# Nanobody mutations against ribosomal protein bL21

The target is large ribosomal subunit protein bL21 from *Mycoplasma mycoides* subsp. *mycoides* SC.

Target sequence: MFAIIRTGGKQIKVEQGQEIFIEKIKGEVNDKIAFDEILMIDGKIGTPTIKGAKVLGTIIKQGKAKKIRVIRYHPKKNVNKIYGHRQPYTKVKIDEISAK

Starting nanobody, numbered sequentially along the chain: EVQLLESGGGEVQPGGSLRLSCAASGFTLGDYYMSWYRQAPGKQREWVSTILISGGADYAESVKGRFTISRDNAKNTLYLQMSSLRAEDTAVYYCAKLDPFSASRGSGPNLYWGQGTLVTVKP

Co-folded model of the target and the binder:
């Protein structure tokens, strides 16, 4: 059984037991969260969402993505500026998918 | 309007037992993920247990084997049976309804809380 959820402006395919990364939200490790923007469950497609459907997850980590290099080029001065950036994320384990 | 009313707290000796109840009104309890949380003095509120819509249960490691979450859908009531209580279980216990996550920036778990019931495990 799998579902497609929409969160943080992204569509994510999820299965029970799967760990996913979402845009950072407030919460502590082991907190439960529920999603109700469920676009599809096992081939049933919502219009636009499946009413009454829910997905339960558990926050398992709050972190930042690996450092990426951000390069700014100043054509007038021909100077490159390089600095690091790490995107915040929340890692979530999918506990249950319910079509209810 | 949503209301959650916890009861069953009190003082107990180590190794003792208590059963907490949470009477829900304004919604059908079985349609939502329901949880117990607790907050010890000077600490952050922590997750204890969640009952799944399917009827299964999930527990924090610190309470596995000692606590049992259940519900009675006919009475619209959530329960937490606590046994083998320890001093570190002393806290205010909260019944919580987990509303679906809103995709707002900065949002955390969207929980509706009861007023809580105090559990004190005497040394």
């Amino acid at each position: 059984m799998f579902a497609i959820i929409r969160t943080g402006g992204k569509q994510i395919k999820v299965e029970q037991g799967q760990e996913i990364f979402i845009e950072k939200i407030k919460g502590e490790v082991n907190d439960k969260i529920a999603f109700d923007e469920i676009l599809m469950i096992d081939g049933k497609i919502g219009t636009p969402t499946i009413k009454g459907a829910k997905v339960l997850g558990t926050i398992i980590k709050q972190g930042k993505a690996k450092k990426i290099r951000v390069i700014r080029y100043h054509p007038k001065k021909n100077v490159n500026k390089i600095y690091g950036h790490r995107q915040p994320y929340t890692k979530v384990k999918i506990d249950e998918i319910s079509a209810k | 309007e949503v209301q959650l009313l916890e009861s069953g707290g009190g003082e107990v000796q180590p190794g003792g037992s208590l059963r907490l109840s949470c009477a829900a009104s304004g919604f059908t309890l079985g349609d939502y993920y329901m949880s117990w949380y607790r907050q010890a003095p000077g600490k952050q509120r922590e997750w204890v247990s969640t009952i799944l819509i399917s009827g299964g249960a999930d527990y924090a490691e610190s309470v596995k084997g000692r606590f049992t979450i259940s519900r009675d859908n006919a009475k619209n009531t959530l329960y937490l049976q606590m046994s083998s209580l320890r001093a570190e279980d002393t806290a205010v216990y909260y019944c919580a309804k987990l509303d679906p996550f809103s995709a707002s920036r900065g949002s955390g778990p969207n929980l509706y809380w009861g007023q809580g019931t105090l559990v004190t495990v005497k040394p």

All structures and binding effects described here are computed predictions, and none has been measured.

## Leu52→His

The first candidate scores far below the starting design, which serves as the initial baseline. Leu52, in the binder's CDR2, rests against target Glu96, whereas with histidine the nanobody has no reliable placement. A polar ring may be a poor substitute for a hydrophobic surface here.

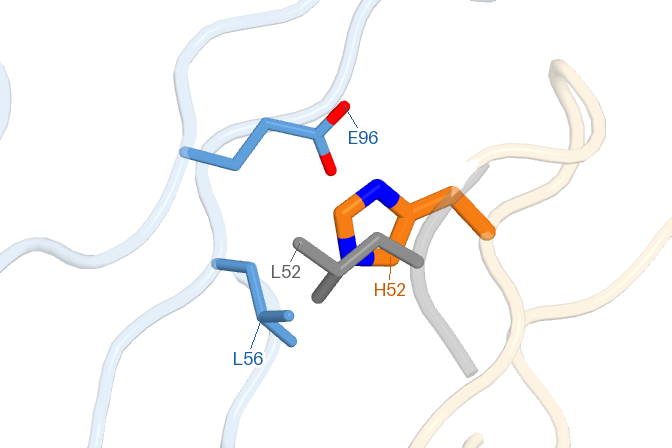
Leu52→His is shown near target Leu56 and Glu96, with the old side chain in gray, the new one in orange and target residues in blue. Dashes in these pictures mark polar contacts in a single prediction; the text counts only contacts that most of the models share.

## Thr50→Tyr

Computed binding goes down sharply with tyrosine at this CDR2 position. Binder Thr50 lies against target Lys32 in the baseline, but the mutant yields no trustworthy complex. The site may need a close match to threonine's compact shape.

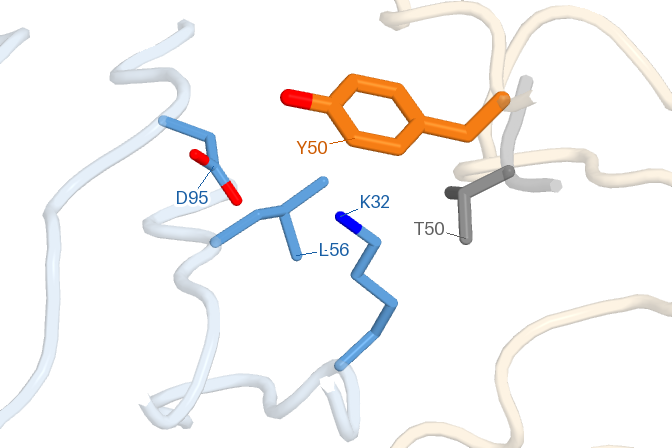
Thr50→Tyr is shown with target Lys32, Leu56 and Asp95.

## Tyr33→Phe

The predicted effect of this CDR1 mutation is negative. Binder Tyr33 contacts target Lys54, Leu56 and Glu96 and hydrogen-bonds to the last of these. Phenylalanine removes only the hydroxyl, yet the binding mode becomes uncertain, which suggests that this bond helps to position the nanobody.

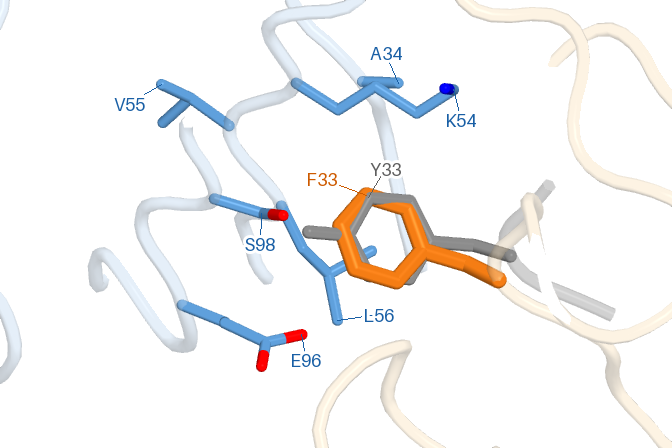
Tyr33→Phe appears among target residues including Lys54, Leu56 and Glu96.

## Phe101→His

The modelled interface improves with histidine at this CDR3 position, and the candidate becomes the baseline. Binder Phe101 lies against target Ile25, Ala34 and Phe35 and pairs its backbone with Ala34. His101 instead contacts target Asp36 and hydrogen-bonds to it, which a phenyl ring cannot do.

Binder Pro100 gains a backbone bond with target Asp36, and binder Ser102 bonds to the backbone of target Ala34. Farther away, binder Tyr33 reaches target Val55, while binder Asp58 loses its packing against target Lys32. The benefit plausibly comes from the loop settling differently as a whole.

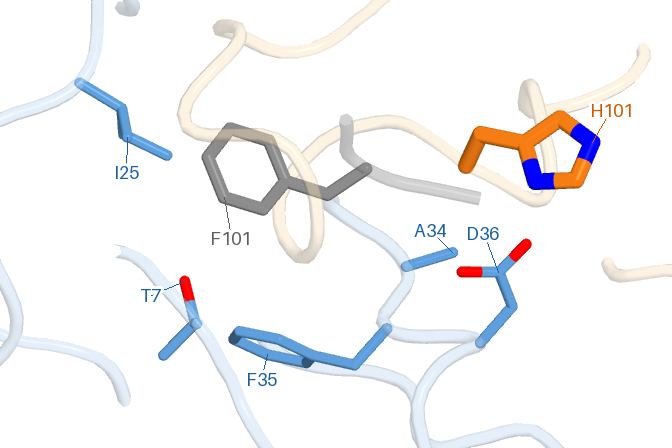
Phe101→His is shown with target Thr7, Ile25, Ala34, Phe35 and Asp36.

## Leu98→Phe

This CDR3 mutation is computed to be strongly unfavorable. Binder Leu98 sits across the target strand formed by Lys32, Ile33 and Ala34. Phenylalanine keeps the position hydrophobic but gives no dependable docking, so its larger, flatter side chain probably fits that strand poorly.

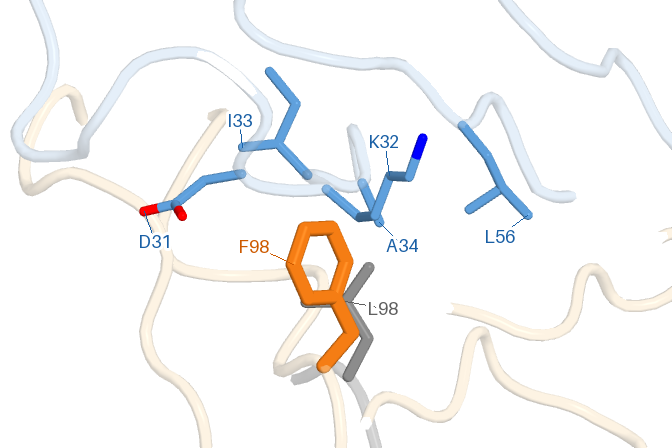
Leu98→Phe appears beside target Asp31 through Ala34 and Leu56.

## Thr50→Trp

With tryptophan at position 50, the candidate scores far below the baseline. Binder Thr50 now only grazes target Lys32 and Leu56, but the mutant cannot be placed with confidence. Together with the tyrosine result, this suggests that light contact here does not mean there is room for an aromatic ring.

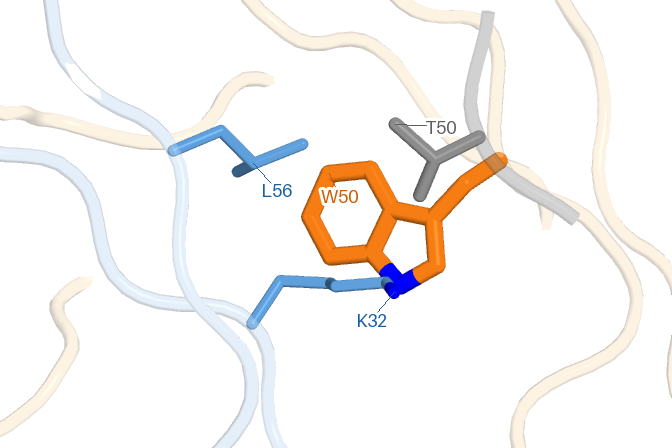
Thr50→Trp is shown with target Lys32 and Leu56.

## Ser54→Asp

The modelled interface deteriorates severely. Ser54, in the binder's CDR2, holds target Glu96 through both a backbone and a side-chain hydrogen bond, and no convincing complex emerges once it is replaced. Aspartate trades a hydroxyl donor for a negative charge, which would be expected to repel the glutamate.

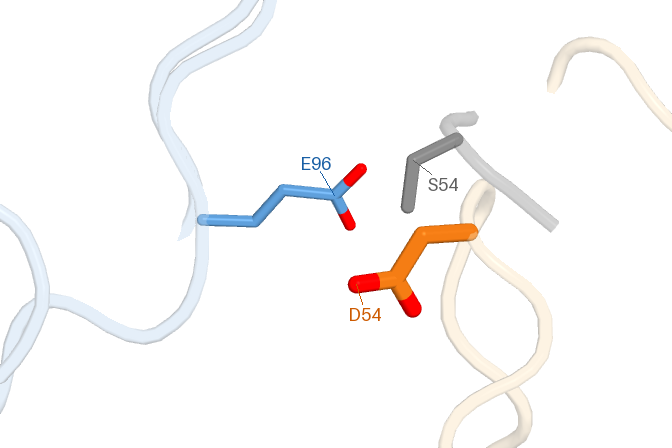
Ser54→Asp is shown next to target Glu96.

## Ala103→Trp

Computed binding goes down with this CDR3 mutation. Binder Ala103 nestles against target Ile33 and Phe35, and its backbone bonds to target Thr7 and Ala34. Trp103 also bonds to Thr7, but lies against target Thr7, Gly8, Glu23 and Ile25.

Binder His101 shifts to target Ile33 and Ala34, and both it and binder Pro100 lose their hydrogen bonds to target Asp36. The bulky ring seems to rearrange the loop at a cost that its new contacts do not repay.

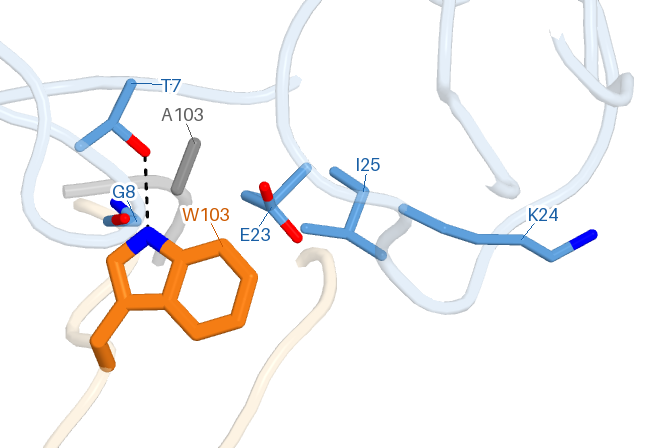
Ala103→Trp is shown with the old binder laid onto the new pose, near target Thr7, Gly8, Glu23, Lys24 and Ile25.

## Ser102→Ile

Isoleucine at this CDR3 position has a strongly negative predicted effect. Binder Ser102 hydrogen-bonds to the backbone of target Ala34, while the mutant's position on the target is unresolved. The branched, nonpolar side chain cannot make that bond and may also crowd the loop.

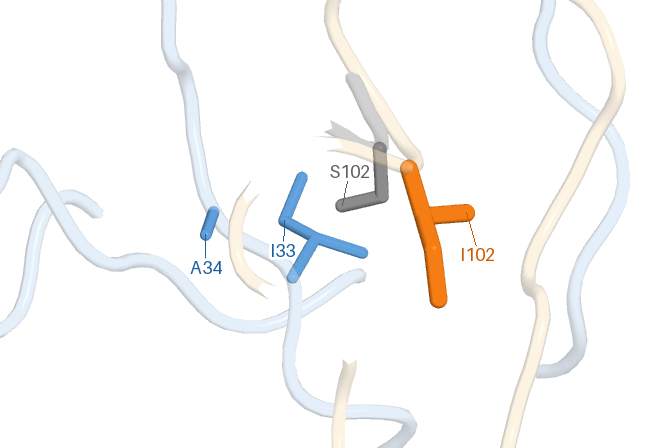
Ser102→Ile appears with target Ile33 and Ala34.

## Ser107→Tyr

This candidate scores about level with the baseline and is not carried forward. Serine and tyrosine at this CDR3 position both merely brush target Ile25. Binder Pro100 gains contact with target Ala34 but loses its backbone bond to target Asp36, and binder Ser102 and Ala103 lose their bonds to Ala34. The contacts do not explain why these losses cost so little.

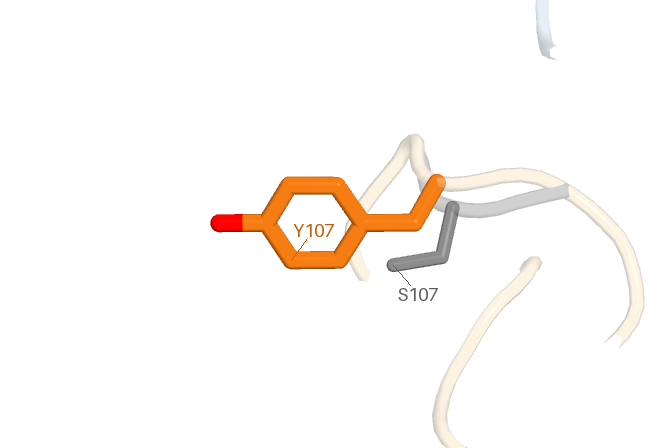
Ser107→Tyr is shown with no target residue close enough to be drawn.

## Pro100→Ser/Ser104→Asp

This CDR3 pair is computed to be unfavorable. Binder Pro100 touches target Lys54 and pairs its backbone with target Asp36, whereas Ser100 contacts target Ala34 and Asp36 and hydrogen-bonds to the latter. Binder Ser104 bonds to target Asp36 and Glu37, while Asp104 only brings a like charge near them.

Binder Asp31 also loses its bond to target Lys54, binder Ser102 its bond to target Ala34, and binder His101 its packing against target Asp36. A looser loop, repulsion in this particular arrangement, or both could be responsible, and neither mutation can be singled out.

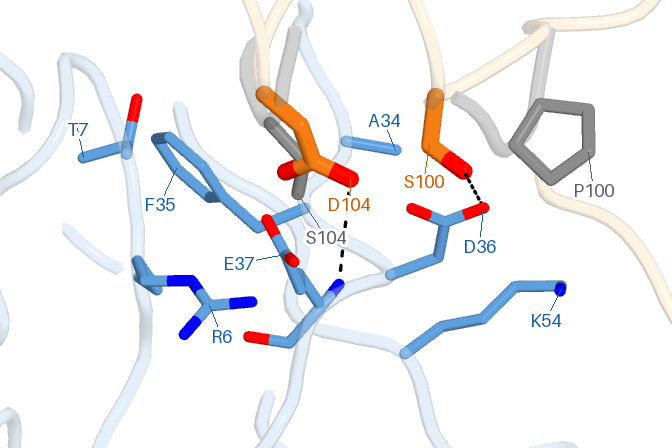
Pro100→Ser/Ser104→Asp is shown with target residues including Ala34, Asp36, Glu37 and Lys54.

## Leu52→Phe

Computed binding goes up, and Phe52 joins His101 in the baseline. Where the binder's leucine reaches only target Glu96, phenylalanine covers target Leu56, Asp95 and Glu96. Binder Asp58 regains its packing against target Lys32, although binder Pro109 loses contact with target Ile59. Given the histidine result, the advantage probably lies in a broad nonpolar face and not simply in having a ring.

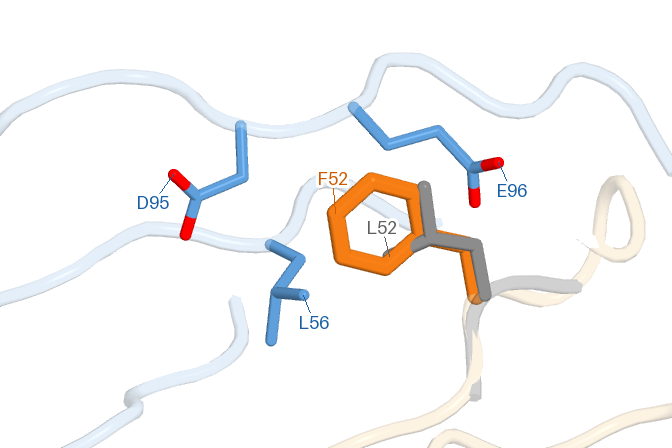
Leu52→Phe appears with target Leu56, Asp95 and Glu96.

## Ile53→Asn

The modelled interface deteriorates sharply with this CDR2 mutation. Binder Ile53 leans on target Lys54 and Ser98, and its backbone bonds to target Glu96. Asparagine keeps the backbone bond and the Ser98 contact, and even adds a hydrogen bond to Ser98. However, both it and binder Tyr32 lose contact with target Lys54, so nonpolar packing along that lysine appears to be worth more than the added bond.

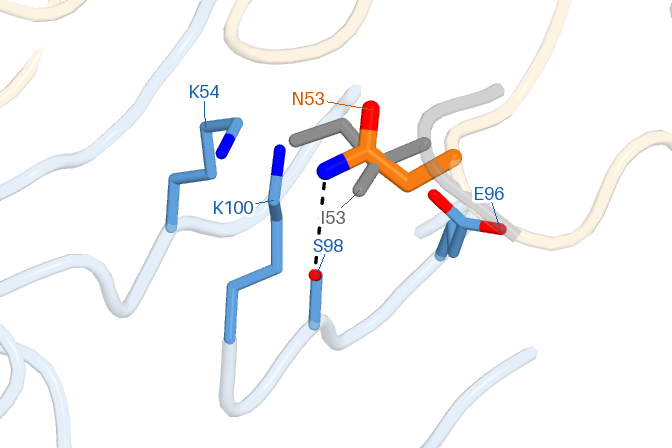
Ile53→Asn is shown with target Lys54, Glu96, Ser98 and Lys100.

## Thr50→Ser

The predicted effect is strongly negative. Binder Thr50 rests on target Lys32 in this baseline, and removing one methyl group leaves the complex poorly defined. Since both smaller and larger replacements fare badly, threonine's branched shape may be needed for local packing or to support the binder's own strand.

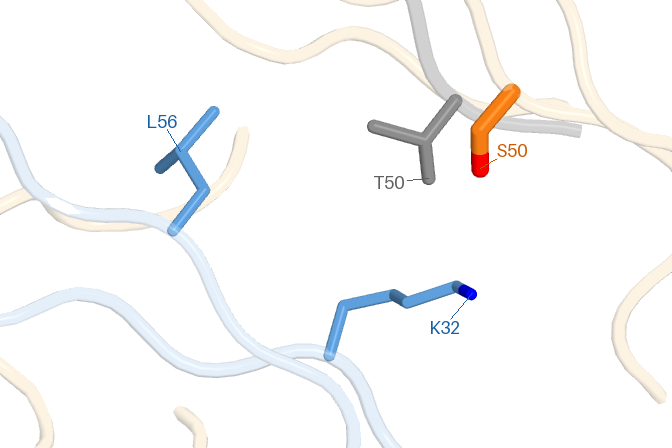
Thr50→Ser appears beside target Lys32 and Leu56.

## Pro109→Glu

Glutamate at this CDR3 position scores below the baseline. Binder Pro109 fits against target Gly27, Asp31 and Ile33. Glu109 gives up those contacts and places a negative charge near target Glu28 and Asp31, so lost packing and repulsion are both likely contributors.

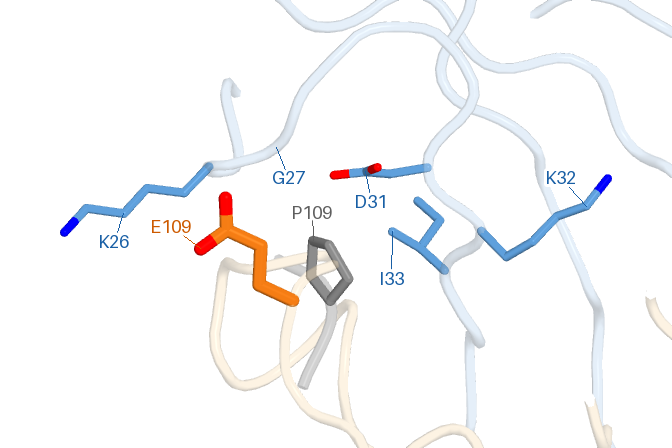
Pro109→Glu is shown with target Lys26, Gly27, Asp31, Lys32 and Ile33.

## Asp31→Arg/Leu98→Phe

Computed binding goes down steeply for this pair. Asp31, in the binder's CDR1, makes a backbone bond to target Lys54 and a salt bridge with target Lys100, while binder Leu98 covers target Lys32 through Ala34. The double mutant finds no credible binding mode. Arginine might be repelled by the lysines, but Leu98→Phe is already very damaging alone in an earlier baseline, so the effect of the charge reversal is unknown.

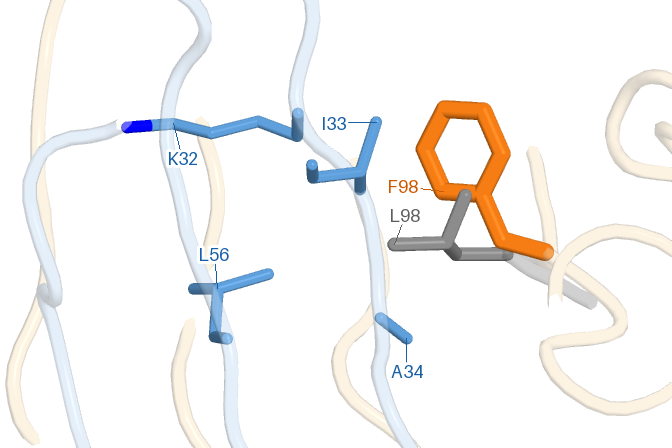
Leu98→Phe is shown with the variant laid onto the earlier design's pose, near target Lys32, Ile33, Ala34 and Leu56.

## Tyr33→Asp

This mutation is computed to be highly unfavorable. Binder Tyr33 now spans target Lys54, Val55, Leu56 and Glu96 and still hydrogen-bonds to the glutamate. With aspartate, the nanobody's placement is unreliable. The loss is larger than for phenylalanine, plausibly because aspartate removes the ring as well as the donor and puts an acid near target Glu96.

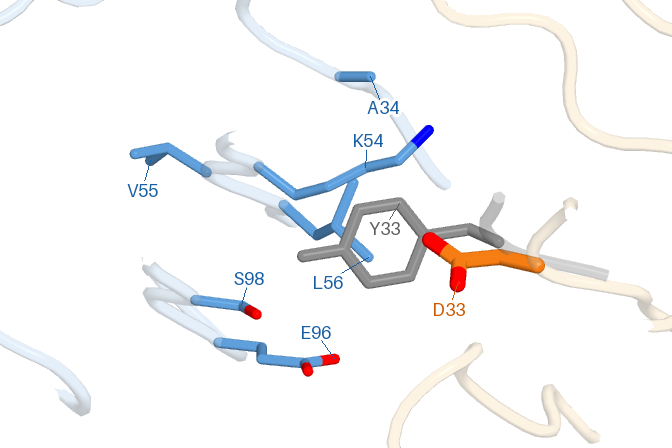
Tyr33→Asp appears among target residues including Lys54, Val55, Leu56 and Glu96.

## Ala103→Glu/Ser104→Asp

The candidate scores above the baseline, and both CDR3 mutations are carried forward. Before the change, binder Ala103 engages target Thr7 and Ile33 through Phe35, and binder Ser104 engages target Asp36 and Glu37. Neither new acid keeps a stable contact with the target.

New packing appears between binder Tyr33 and target Ala34, binder Pro100 and target Phe35, and binder His101 and target Ile25. Meanwhile, binder Pro100 and His101 lose their hydrogen bonds to target Asp36, and binder Thr50 leaves target Lys32. The acids may turn toward solvent and let the loop repack, but the contacts do not fully explain the gain. Asp104 occurs in one favorable and one unfavorable pair, so its own effect remains open.

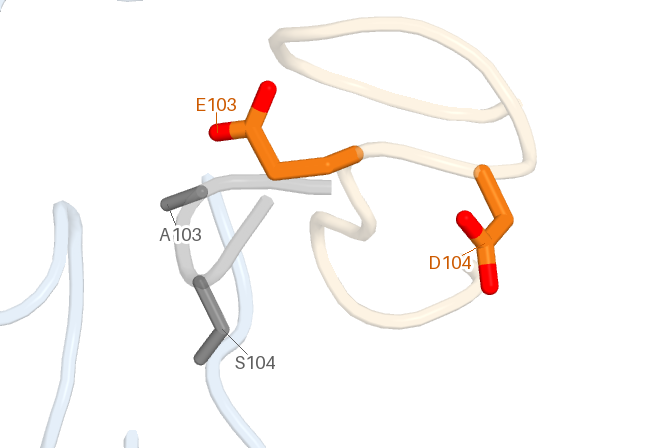
Ala103→Glu/Ser104→Asp is shown with the old binder laid onto the new pose and no target residue close enough to be drawn.

## Gly108→Glu

The predicted effect of this CDR3 mutation is negative, and the baseline stands. Binder Gly108 only skims target Ile25, Lys26 and Ile33, and Glu108 just grazes Lys26. Binder Ser107 loses its bond to the backbone of target Lys26, and binder Pro109 lifts off target Asp31 and Ile33, although binder Thr50 returns to target Lys32. Glycine probably permits a loop shape that keeps its neighbors seated.

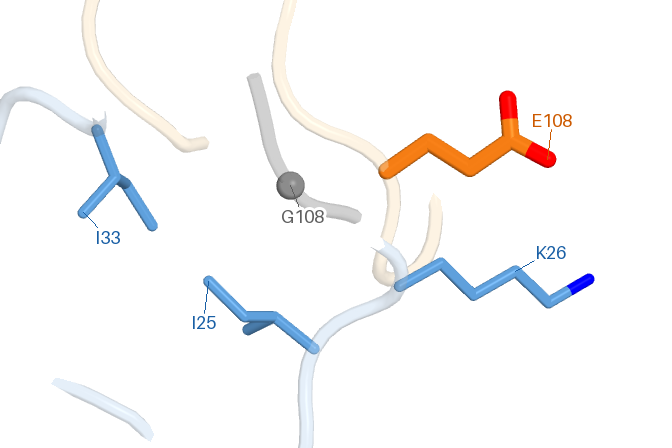
Gly108→Glu is shown with target Ile25, Lys26 and Ile33.

## Leu52→Phe/Phe101→His/Ala103→Glu/Ser104→Asp

The best design of the series carries these four mutations. It scores far above the starting nanobody, and its interface is predicted with confidence.

Final sequence: EVQLLESGGGEVQPGGSLRLSCAASGFTLGDYYMSWYRQAPGKQREWVSTIFISGGADYAESVKGRFTISRDNAKNTLYLQMSSLRAEDTAVYYCAKLDPHSEDRGSGPNLYWGQGTLVTVKP

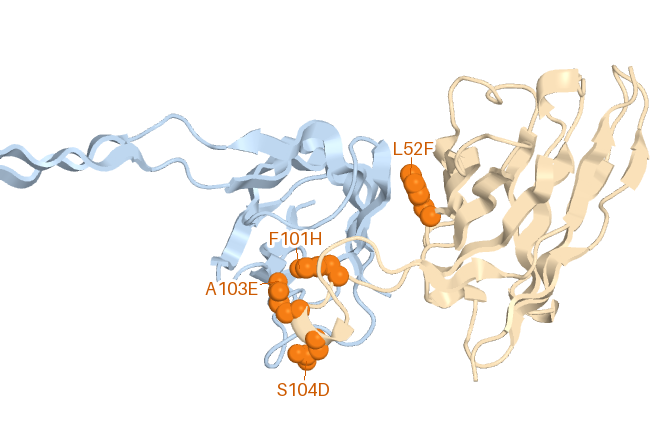
The whole final complex is shown with the target in pale blue, the binder in pale orange and the side chains that differ from the start as orange spheres.

## What the predictions favor against bL21

On the target strands bearing Lys54, Leu56 and Glu96, the predictions favor nonpolar packing combined with hydrogen-bond donors. Binder Tyr33 supplies both a ring and a hydroxyl, Phe52 a broad hydrophobic face, and Ile53 an aliphatic partner for target Lys54. Binder Ser54 adds a small, neutral donor to target Glu96, which also receives bonds from the CDR2 backbone.

Along target Lys32 through Asp36, shape seems to matter most. Leucine is preferred to phenylalanine at binder position 98, and threonine is preferred to every alternative tried at 50, despite its modest contact. Binder Trp47 and Asp58 also engage target Lys32, by packing and a salt bridge respectively, though neither is tested by mutation.

In CDR3, the favored arrangement has binder Pro100 against target Ala34 through Asp36, and binder His101 against target Ile25 and Ile33 with a backbone bond to Ala34. Binder Gly108 and Pro109 are worth keeping to preserve contact with target Asp31 and Ile33. Acids at binder positions 103 and 104 are favored as a pair, and position 107 tolerates tyrosine without benefit.

The predictions argue against acids at binder positions 33, 54, 108 and 109, against polar replacements at 52 and 53, and against large hydrophobic replacements at 50, 98, 102 and 103. They also disfavor adding a hydrogen bond at the expense of packing around target Lys54.